User: The target is an adhesin biosynthesis transcription regulatory family protein from Serratia: MPYQLRNAKLKPGKLTEEHFWLLIEISSMHSEKVILALKDYLVFGFTRKHVVERYGVNNGYFSLSLARLANVNKVVLKLIPYYQESHNKNQGGLTVSKN

The starting minibinder is: QAADSEIYEEFKTMLLRFIEKFSEKGGAEEAIKAVNRLLEKISKYSDAEEIAKIVEKDLKKFLKDLGYDEKEAEKWYLDFVEELEEEEE

The predicted pose of the binder on its target:
């Protein structure tokens, strides 16, 4: 239930591209430069220094944007139990039998 | 226009955390005054990169006014912004 050992923290190179874009969509983030910098960092594992220099993003704004995605991810993790109670998605392809 | 209030609120949160860095050490009153002036200044802008540049410049200036040299202020600022990315335990 509560996050442990920074489970909500977004680590470089650990996100799939699909996961990244869902977080971007939820966050309503719009800056193309920042989004590309975050993608290179979170999906492809480039260093912070590399991505901020490559895309011309201010270090402070990059940090705020990363913190915003981390907070979105934290809230999503807190929501999971509510969807598992309703949907049984953990059963992976188990047939829903009632008609 | 008002669609940029989310950007402003993010920088406001950052600046409030900046004040917190001085709460025990001393200089909090000066930090509060500097942050209040900075909040008024950035309220006139809507572009996040412009705001970020203004904030970086003014926070580094505040640090130098407290006695940090150029290198110390730069390192302090970079450490501070990177800290924003981590959840506090």
């Amino acid at each position: 239930m509560p996050y442990q050992l920074r489970n909500a923290k977004l680590k470089p190179g650990k996100l799939t591209e699909e996961h990244f874009w869902l977080l971007i969509e939820i966050s309503s983030m719009h800056s193309e430069k920042v989004i590309l910098a975050l993608k290179d960092y979170l999906v492809f594992g480039f260093t912070r220094k590399h991505v901020v220099e490559r895309y011309g993003v201010n270090n402070g704004y990059f940090s705020l944007s990363l913190a915003r995605l981390a907070n979105v991810n934290k809230v999503v993790l807190k929501l999971i139990p509510y969807y598992q109670e309703s949907h049984n998605k953990n059963q992976g392809g188990l047939t829903v039998s009632k008609n | 226009q008002a669609a940029d209030s989310e950007i402003y609120e993010e920088f406001k949160t950052m600046l409030l955390r900046f004040i917190e860095k001085f709460s025990e050490k001393g200089g909090a009153e000066e930090a509060i005054k500097a942050v209040n002036r900075l909040l008024e200044k950035i309220s006139k802008y809507s572009d996040a990169e412009e705001i970020a540049k203004i904030v970086e410049k003014d926070l580094k200036k505040f640090l130098k006014d407290l006695g940090y040299d150029e290198k110390e202020a730069e390192k302090w600022y970079l450490d501070f912004v990177e800290e924003l990315e981590e959840e506090e335990e």

Where do they meet?

Reply: Binder helices 1, 3 and 4 cover a mostly helical site. Target Tyr61 and Leu64 offer hydrophobic surface, Asn58 and Ser63 offer hydrogen bonds, and Arg48 and Arg68 bring positive charge. All structures here, and all verdicts on whether binding rises, falls or holds, are computed rather than measured.

User: What happens if binder Glu49 goes to His and Glu82 to Ile?

Reply: This is a better predicted binder and becomes the best design so far. In helix 3, His49 trades contact with target Val57 and Asn58 for a hydrogen bond to Ser31 and contact with Lys33, while keeping Tyr61. In helix 4, Ile82 gives up a salt bridge to target Arg48 but still lies against it. Either mutation could be responsible.

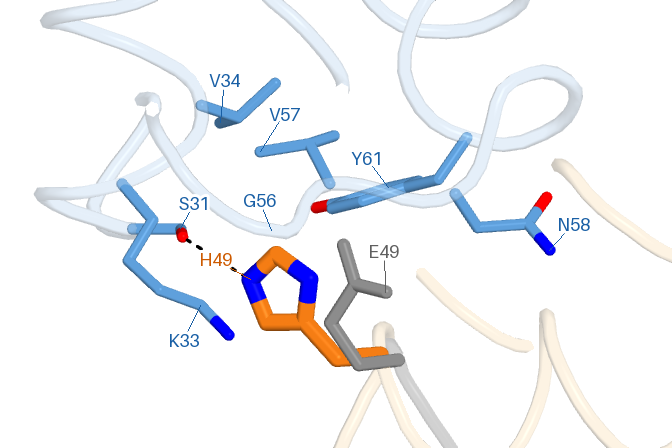
Glu49 to His near target Ser31, Lys33 and Tyr61, with the old side chain gray, the new orange and target residues blue. Only one of the repeated predictions is pictured each time, with dashes for its possible hydrogen bonds; the text goes by what most predictions agree on, which may be fewer bonds.

User: Building on that, Glu56 to Asp and Ile82 to Asn?

Reply: The pair is expected to hurt badly, and no reliable pose emerges. Shorter Asp may miss the hydrogen bond Glu56 makes to target Asn58, while polar Asn may suit the hydrocarbon stem of target Arg48 poorly.

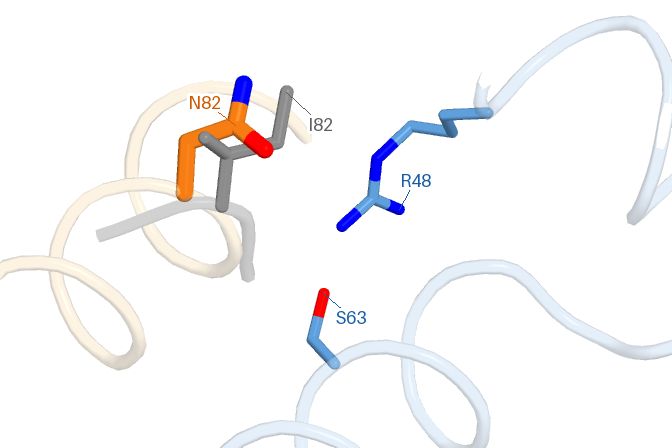
Ile82 to Asn, overlaid on the earlier pose, near target Arg48 and Ser63.

User: Ala52 to Gly with Glu56 to Met?

Reply: By the model, binding is far less likely. Both helix 3 positions now only graze target Asn58, and binder Tyr77 also loses its hydrogen bond there. Gly removes a contacting methyl group, and Met cannot replace a carboxylate's hydrogen bonding.

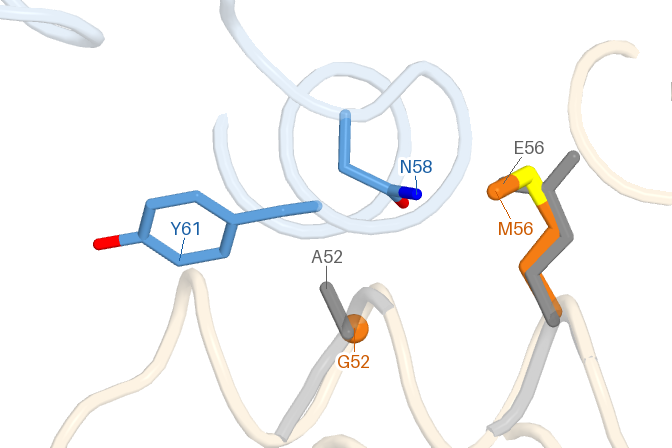
Ala52 to Gly and Glu56 to Met near target Asn58 and Tyr61.

User: Ala48 to Leu and Glu87 to Phe?

Reply: That gives a much poorer predicted binder. Leu48 in helix 3 reaches target Leu64 as well as Tyr61, but the pose shifts, perhaps to accommodate its bulk. Despite new contacts elsewhere, binder Glu10, Phe11 and Met14 lose their holds on target Arg68, Tyr61 and Leu64, respectively. Phe87 finds no lasting partner.

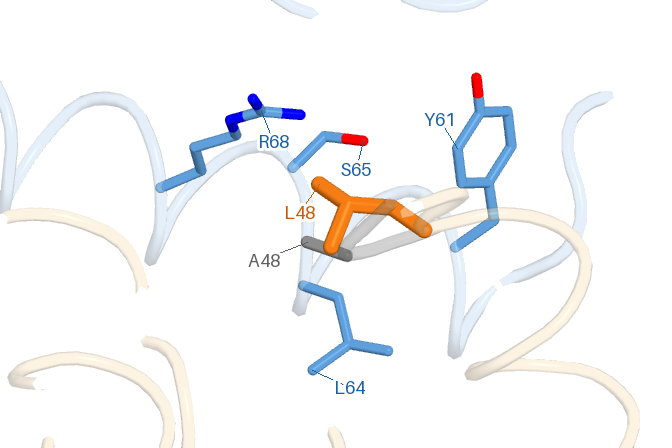
Ala48 to Leu near target Tyr61 and Leu64, with the old binder overlaid on the new pose.

User: And Ala48 to Ser with Glu87 to Arg?

Reply: These are expected to hurt. Ser48 adds a hydrogen bond to target Tyr61, and Arg87 in helix 4 meets target Ala67, so contacts don't explain the decline. Position 87 formerly brushed target Lys9 and Lys74, which might disfavor a positive charge.

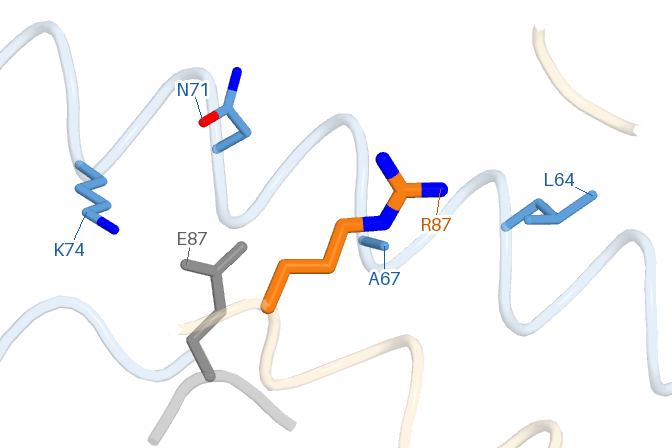
Glu87 to Arg near target Ala67 and Lys74.

User: Met14 to Ile and Glu88 to Gly?

Reply: Binding becomes far less likely by the model, with no dependable placement. Branched Ile may fit target Leu64 less well than flexible Met does from helix 1. Glu88 has no stable contact to lose, but Gly could fray helix 4.

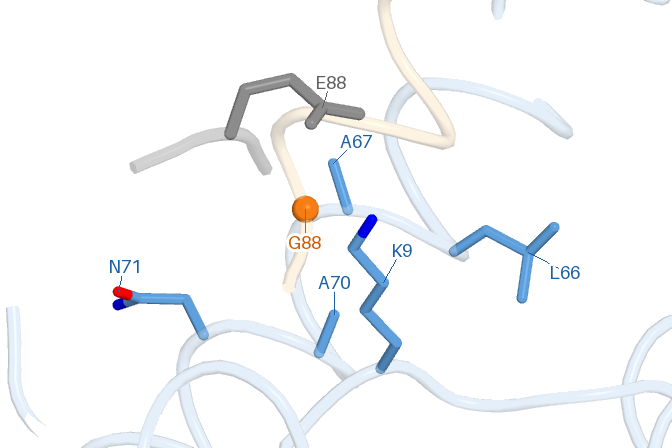
Glu88 to Gly, overlaid on the earlier pose, near target Ala67 and Ala70.

User: What about Ile82 to Trp and Glu85 to Met?

Reply: The result is a far poorer predicted binder whose position is uncertain. Glu85 in helix 4 forms a salt bridge with target Arg48 and a hydrogen bond with Ser63, and Met can replace neither. Trp may also crowd that arginine.

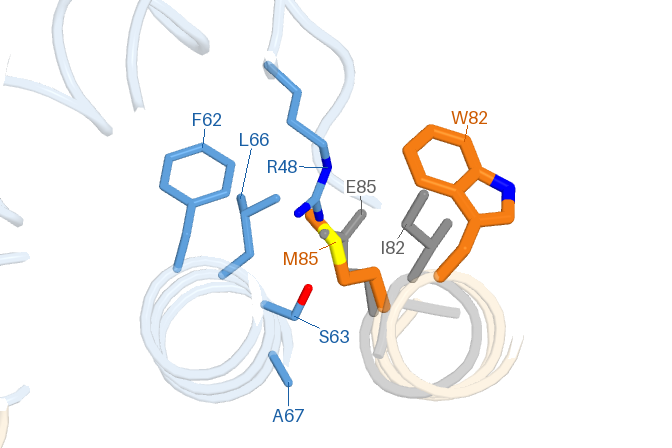
Ile82 to Trp and Glu85 to Met, overlaid on the earlier pose, near target Arg48 and Ser63.

User: Glu10 to Lys with Tyr77 to Met?

Reply: Expect these to hurt greatly, as the model cannot settle on a pose. Lys puts positive charge where Glu10 pairs with target Arg68, and Met removes the helix 4 hydroxyl that can bond to target Asn58.

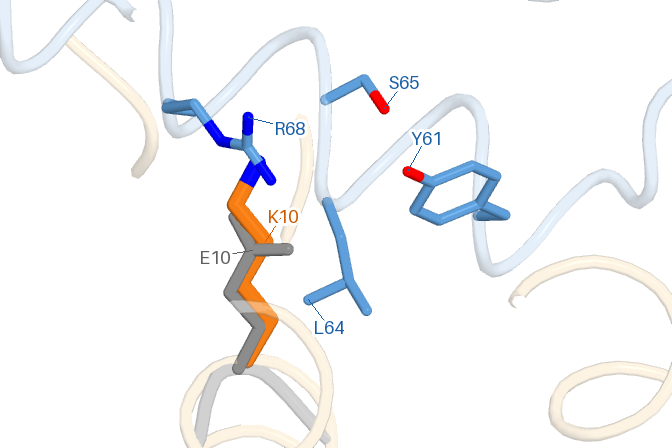
Glu10 to Lys, overlaid on the earlier pose, near target Leu64 and Arg68.

User: Suppose His49 goes back to Glu, and Glu89 to Gln?

Reply: Predicted binding is about unchanged, so the best design so far stays. Glu49 exchanges target Ser31 and Lys33 for Val57 and the Asn58 backbone, still touching Tyr61. The terminal residue 89 loses only a faint contact with target Leu5. Position 49 seems to accept either arrangement.

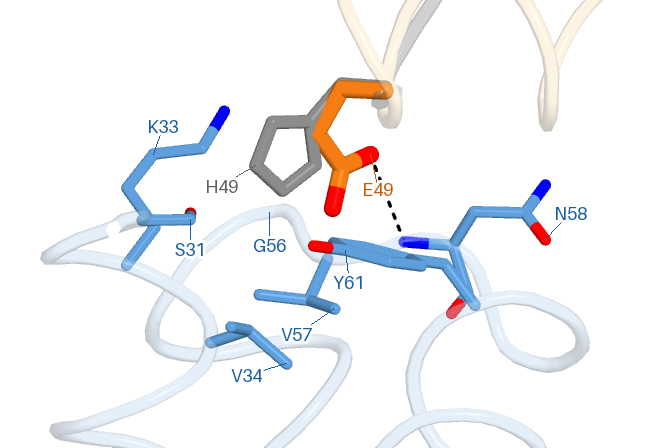
His49 to Glu near target Ser31, Asn58 and Tyr61.

User: Phe11 to Lys and Glu56 to Lys?

Reply: This design is much less likely to bind, by the model, and has no trustworthy pose. Charge replaces the helix 1 ring that rests against target Tyr61 and Leu64, and Lys56 cannot accept a hydrogen bond from target Asn58.

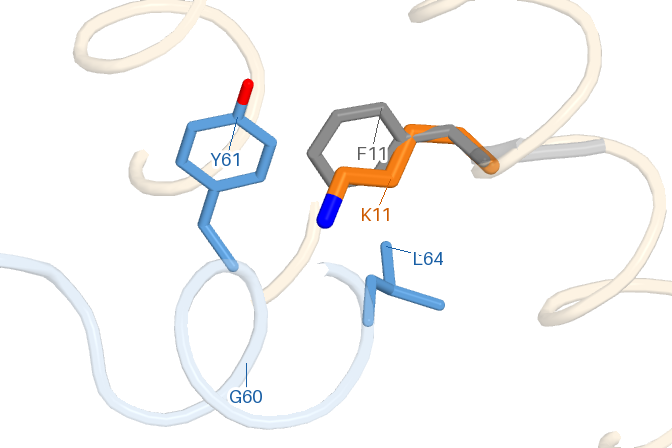
Phe11 to Lys, overlaid on the earlier pose, near target Tyr61 and Leu64.

User: Ala48 to Asn and Ile82 to Trp?

Reply: They make a far poorer predicted binder, with no convincing docked position. Polar Asn may sit badly against target Tyr61. Trp82 has now appeared in both this and an earlier poor design, casting suspicion on bulk beside target Arg48 without isolating it.

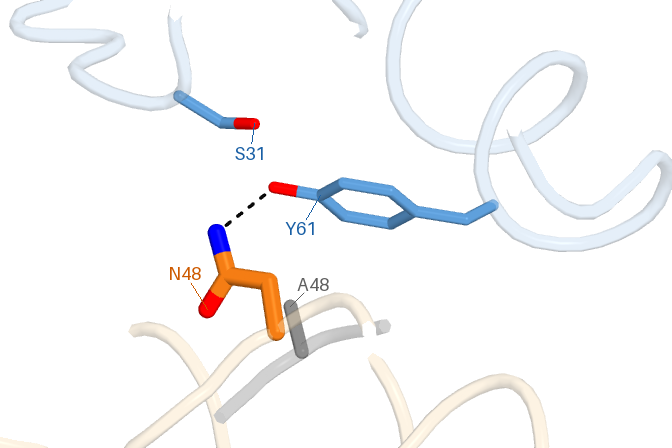
Ala48 to Asn near target Ser31 and Tyr61.

User: Ile82 to Arg with Glu87 to Leu?

Reply: The combination is expected to hurt. Arg82 still touches target Arg48 but brings like charges together, a plausible penalty, and binder Val81 loses contact with target Asn59. Leu87 only skims target Lys74.

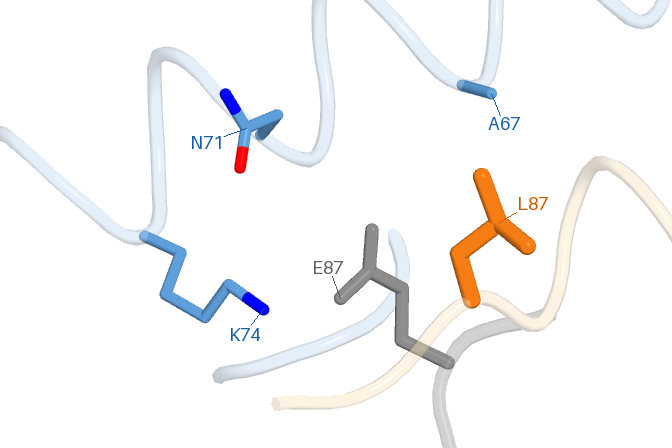
Glu87 to Leu near target Ala67 and Lys74.

User: Leu78 to Ile and Glu88 to Val?

Reply: By the model, this is less likely to bind. Ile78 keeps its contact with target Asn59, and Val88 gains Ala70 and Lys74, so contacts offer no explanation. Both side chains branch near the backbone, which could destabilize helix 4.

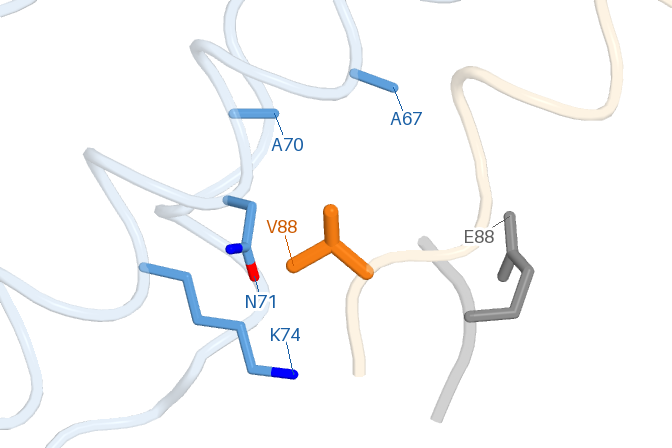
Glu88 to Val near target Ala70 and Lys74, with the old binder overlaid on the new pose.

User: Lys53 to Asp and Glu88 to Leu?

Reply: These are expected to help, and both enter the best design so far. In helix 3, Asp53 hydrogen-bonds to target Asn58, which Lys hardly reached. Leu88, a good helix former, covers target Ala67 and bonds through its backbone to Asn71. Binder Glu10, Met14 and Ala52 also gain contacts with target Leu64, Gly60 and Asn58, respectively, suggesting a snugger fit overall.

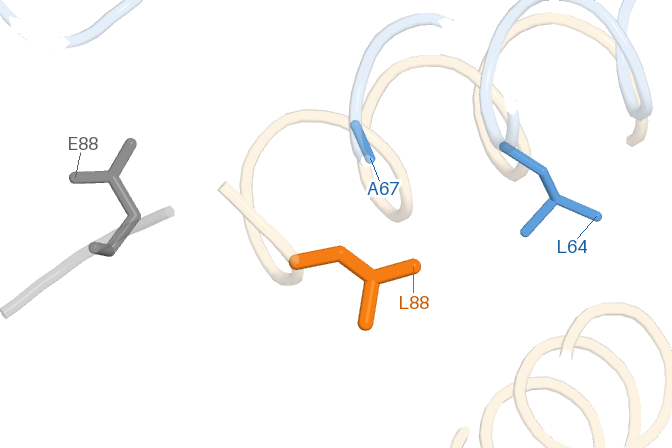
Glu88 to Leu near target Leu64 and Ala67, with the old binder overlaid on the new pose.

User: From there, Glu6 to Ala and Glu10 to Arg?

Reply: The design is a much poorer predicted binder and adopts a different pose. Both helix 1 glutamates had salt bridges to target Arg68, and neither replacement keeps a steady contact. Acidic partners appear important for that arginine.

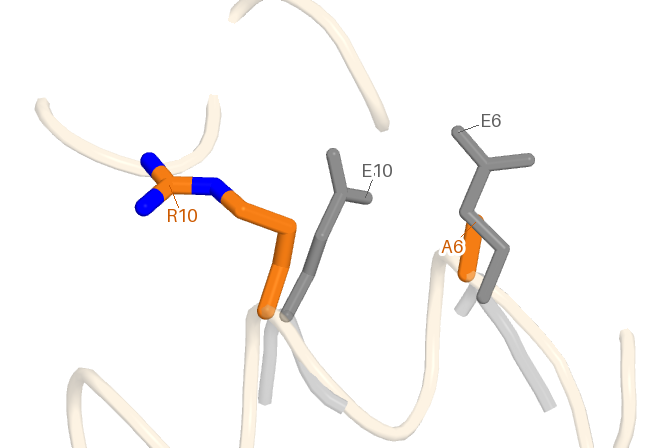
Glu6 to Ala and Glu10 to Arg, with the old binder overlaid on the new pose and no target residue close enough to draw.

User: Glu56 to Leu with Glu89 to Lys?

Reply: Together they are expected to hurt severely. The pose moves, and Leu56 loses the hydrogen bond to target Asn58. Lys89 leaves target Ala67, Ala70 and Lys74, which Glu89 reaches in the best design so far, possibly through charge repulsion. Binder Leu88 also loses its bond to target Asn71.

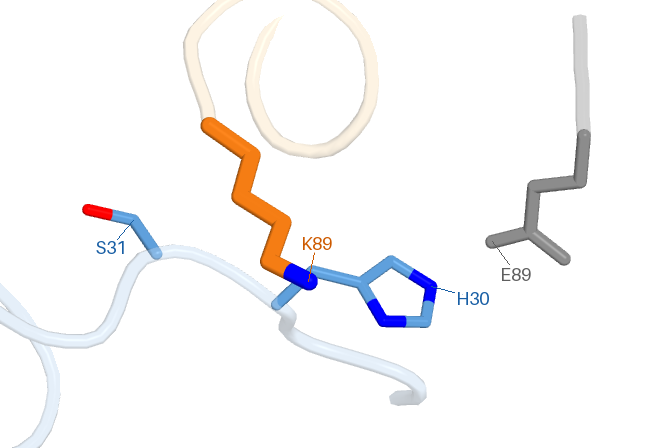
Glu89 to Lys near target His30 and Ser31, with the old binder overlaid on the new pose.

User: His49 to Trp and Ala52 to Gln?

Reply: The model makes binding far less likely and leaves the pose unresolved. Trp may be too large between target Ser31, Lys33 and Tyr61, while Gln may crowd target Asn58, which Ala52 approaches closely enough for a backbone hydrogen bond.

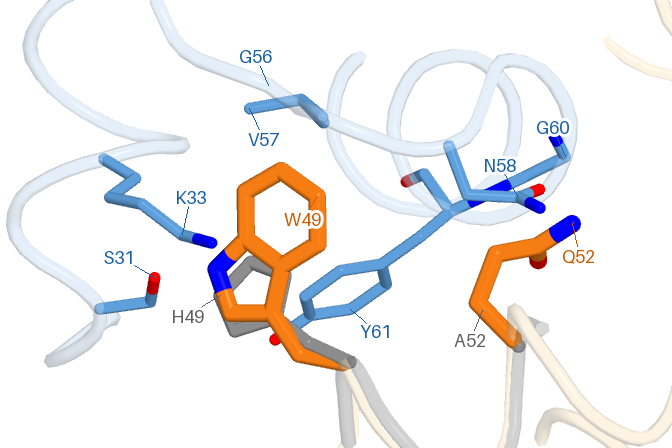
His49 to Trp and Ala52 to Gln, overlaid on the earlier pose, near target Ser31, Asn58 and Tyr61.

User: Ala48 to Pro and Glu89 to Gln?

Reply: This is a better predicted binder, and both mutations are kept. Pro48 stays against target Tyr61, and Gln89 retains target Ala67 and Ala70 but loses the backbone bond to Lys74. Contacts don't explain the gain, though compact, rigid Pro might steady this part of helix 3.

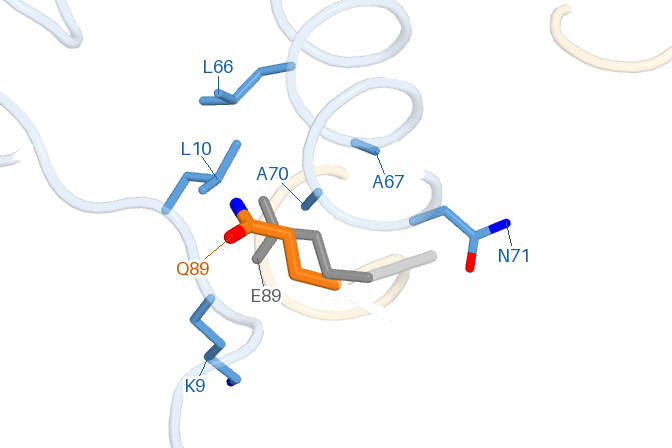
Glu89 to Gln near target Ala67 and Ala70.

User: Which design is best overall?

Reply: That last one, a far better predicted binder than the start, with a confidently modelled interface. It carries Pro48, His49, Asp53, Ile82, Leu88 and Gln89: QAADSEIYEEFKTMLLRFIEKFSEKGGAEEAIKAVNRLLEKISKYSDPHEIADIVEKDLKKFLKDLGYDEKEAEKWYLDFVIELEEELQ

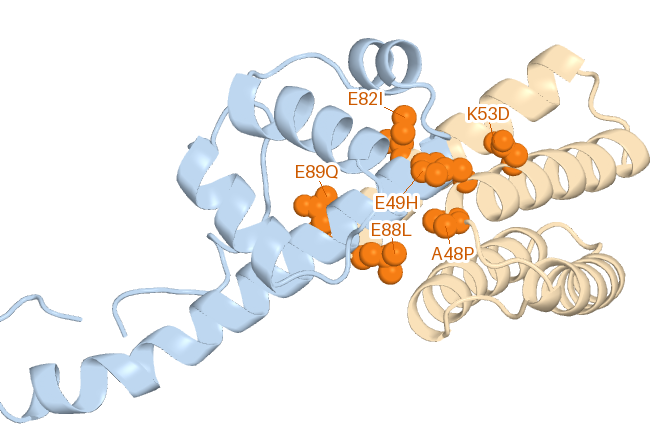
The final complex, with the target pale blue, the binder pale orange and mutated side chains as orange spheres.

User: So what does this target want from a binder?

Reply: The predictions favor acidic partners for its arginines: binder Glu6 and Glu10 for target Arg68, and binder Glu85 for target Arg48, with medium-sized, nonpolar Ile82 alongside. Target Asn58 suits hydrogen bonds from binder Asp53, Glu56 and Tyr77, with small Ala52 close by. Target Tyr61 and Leu64 suit hydrophobic cover from binder Phe11, Met14 and compact Pro48, with His or Glu at 49. Along helix 4, binder Leu78 and Val81 meet target Asn59, while Leu88 and Gln89 cover target Ala67.

The predictions disfavor positive charge facing the arginines, replacing Glu56, and bulk at binder positions 48, 49, 52 and 82. Extra contacts alone do not ensure better predicted binding, and since mutations come in pairs, each single-residue preference remains an inference.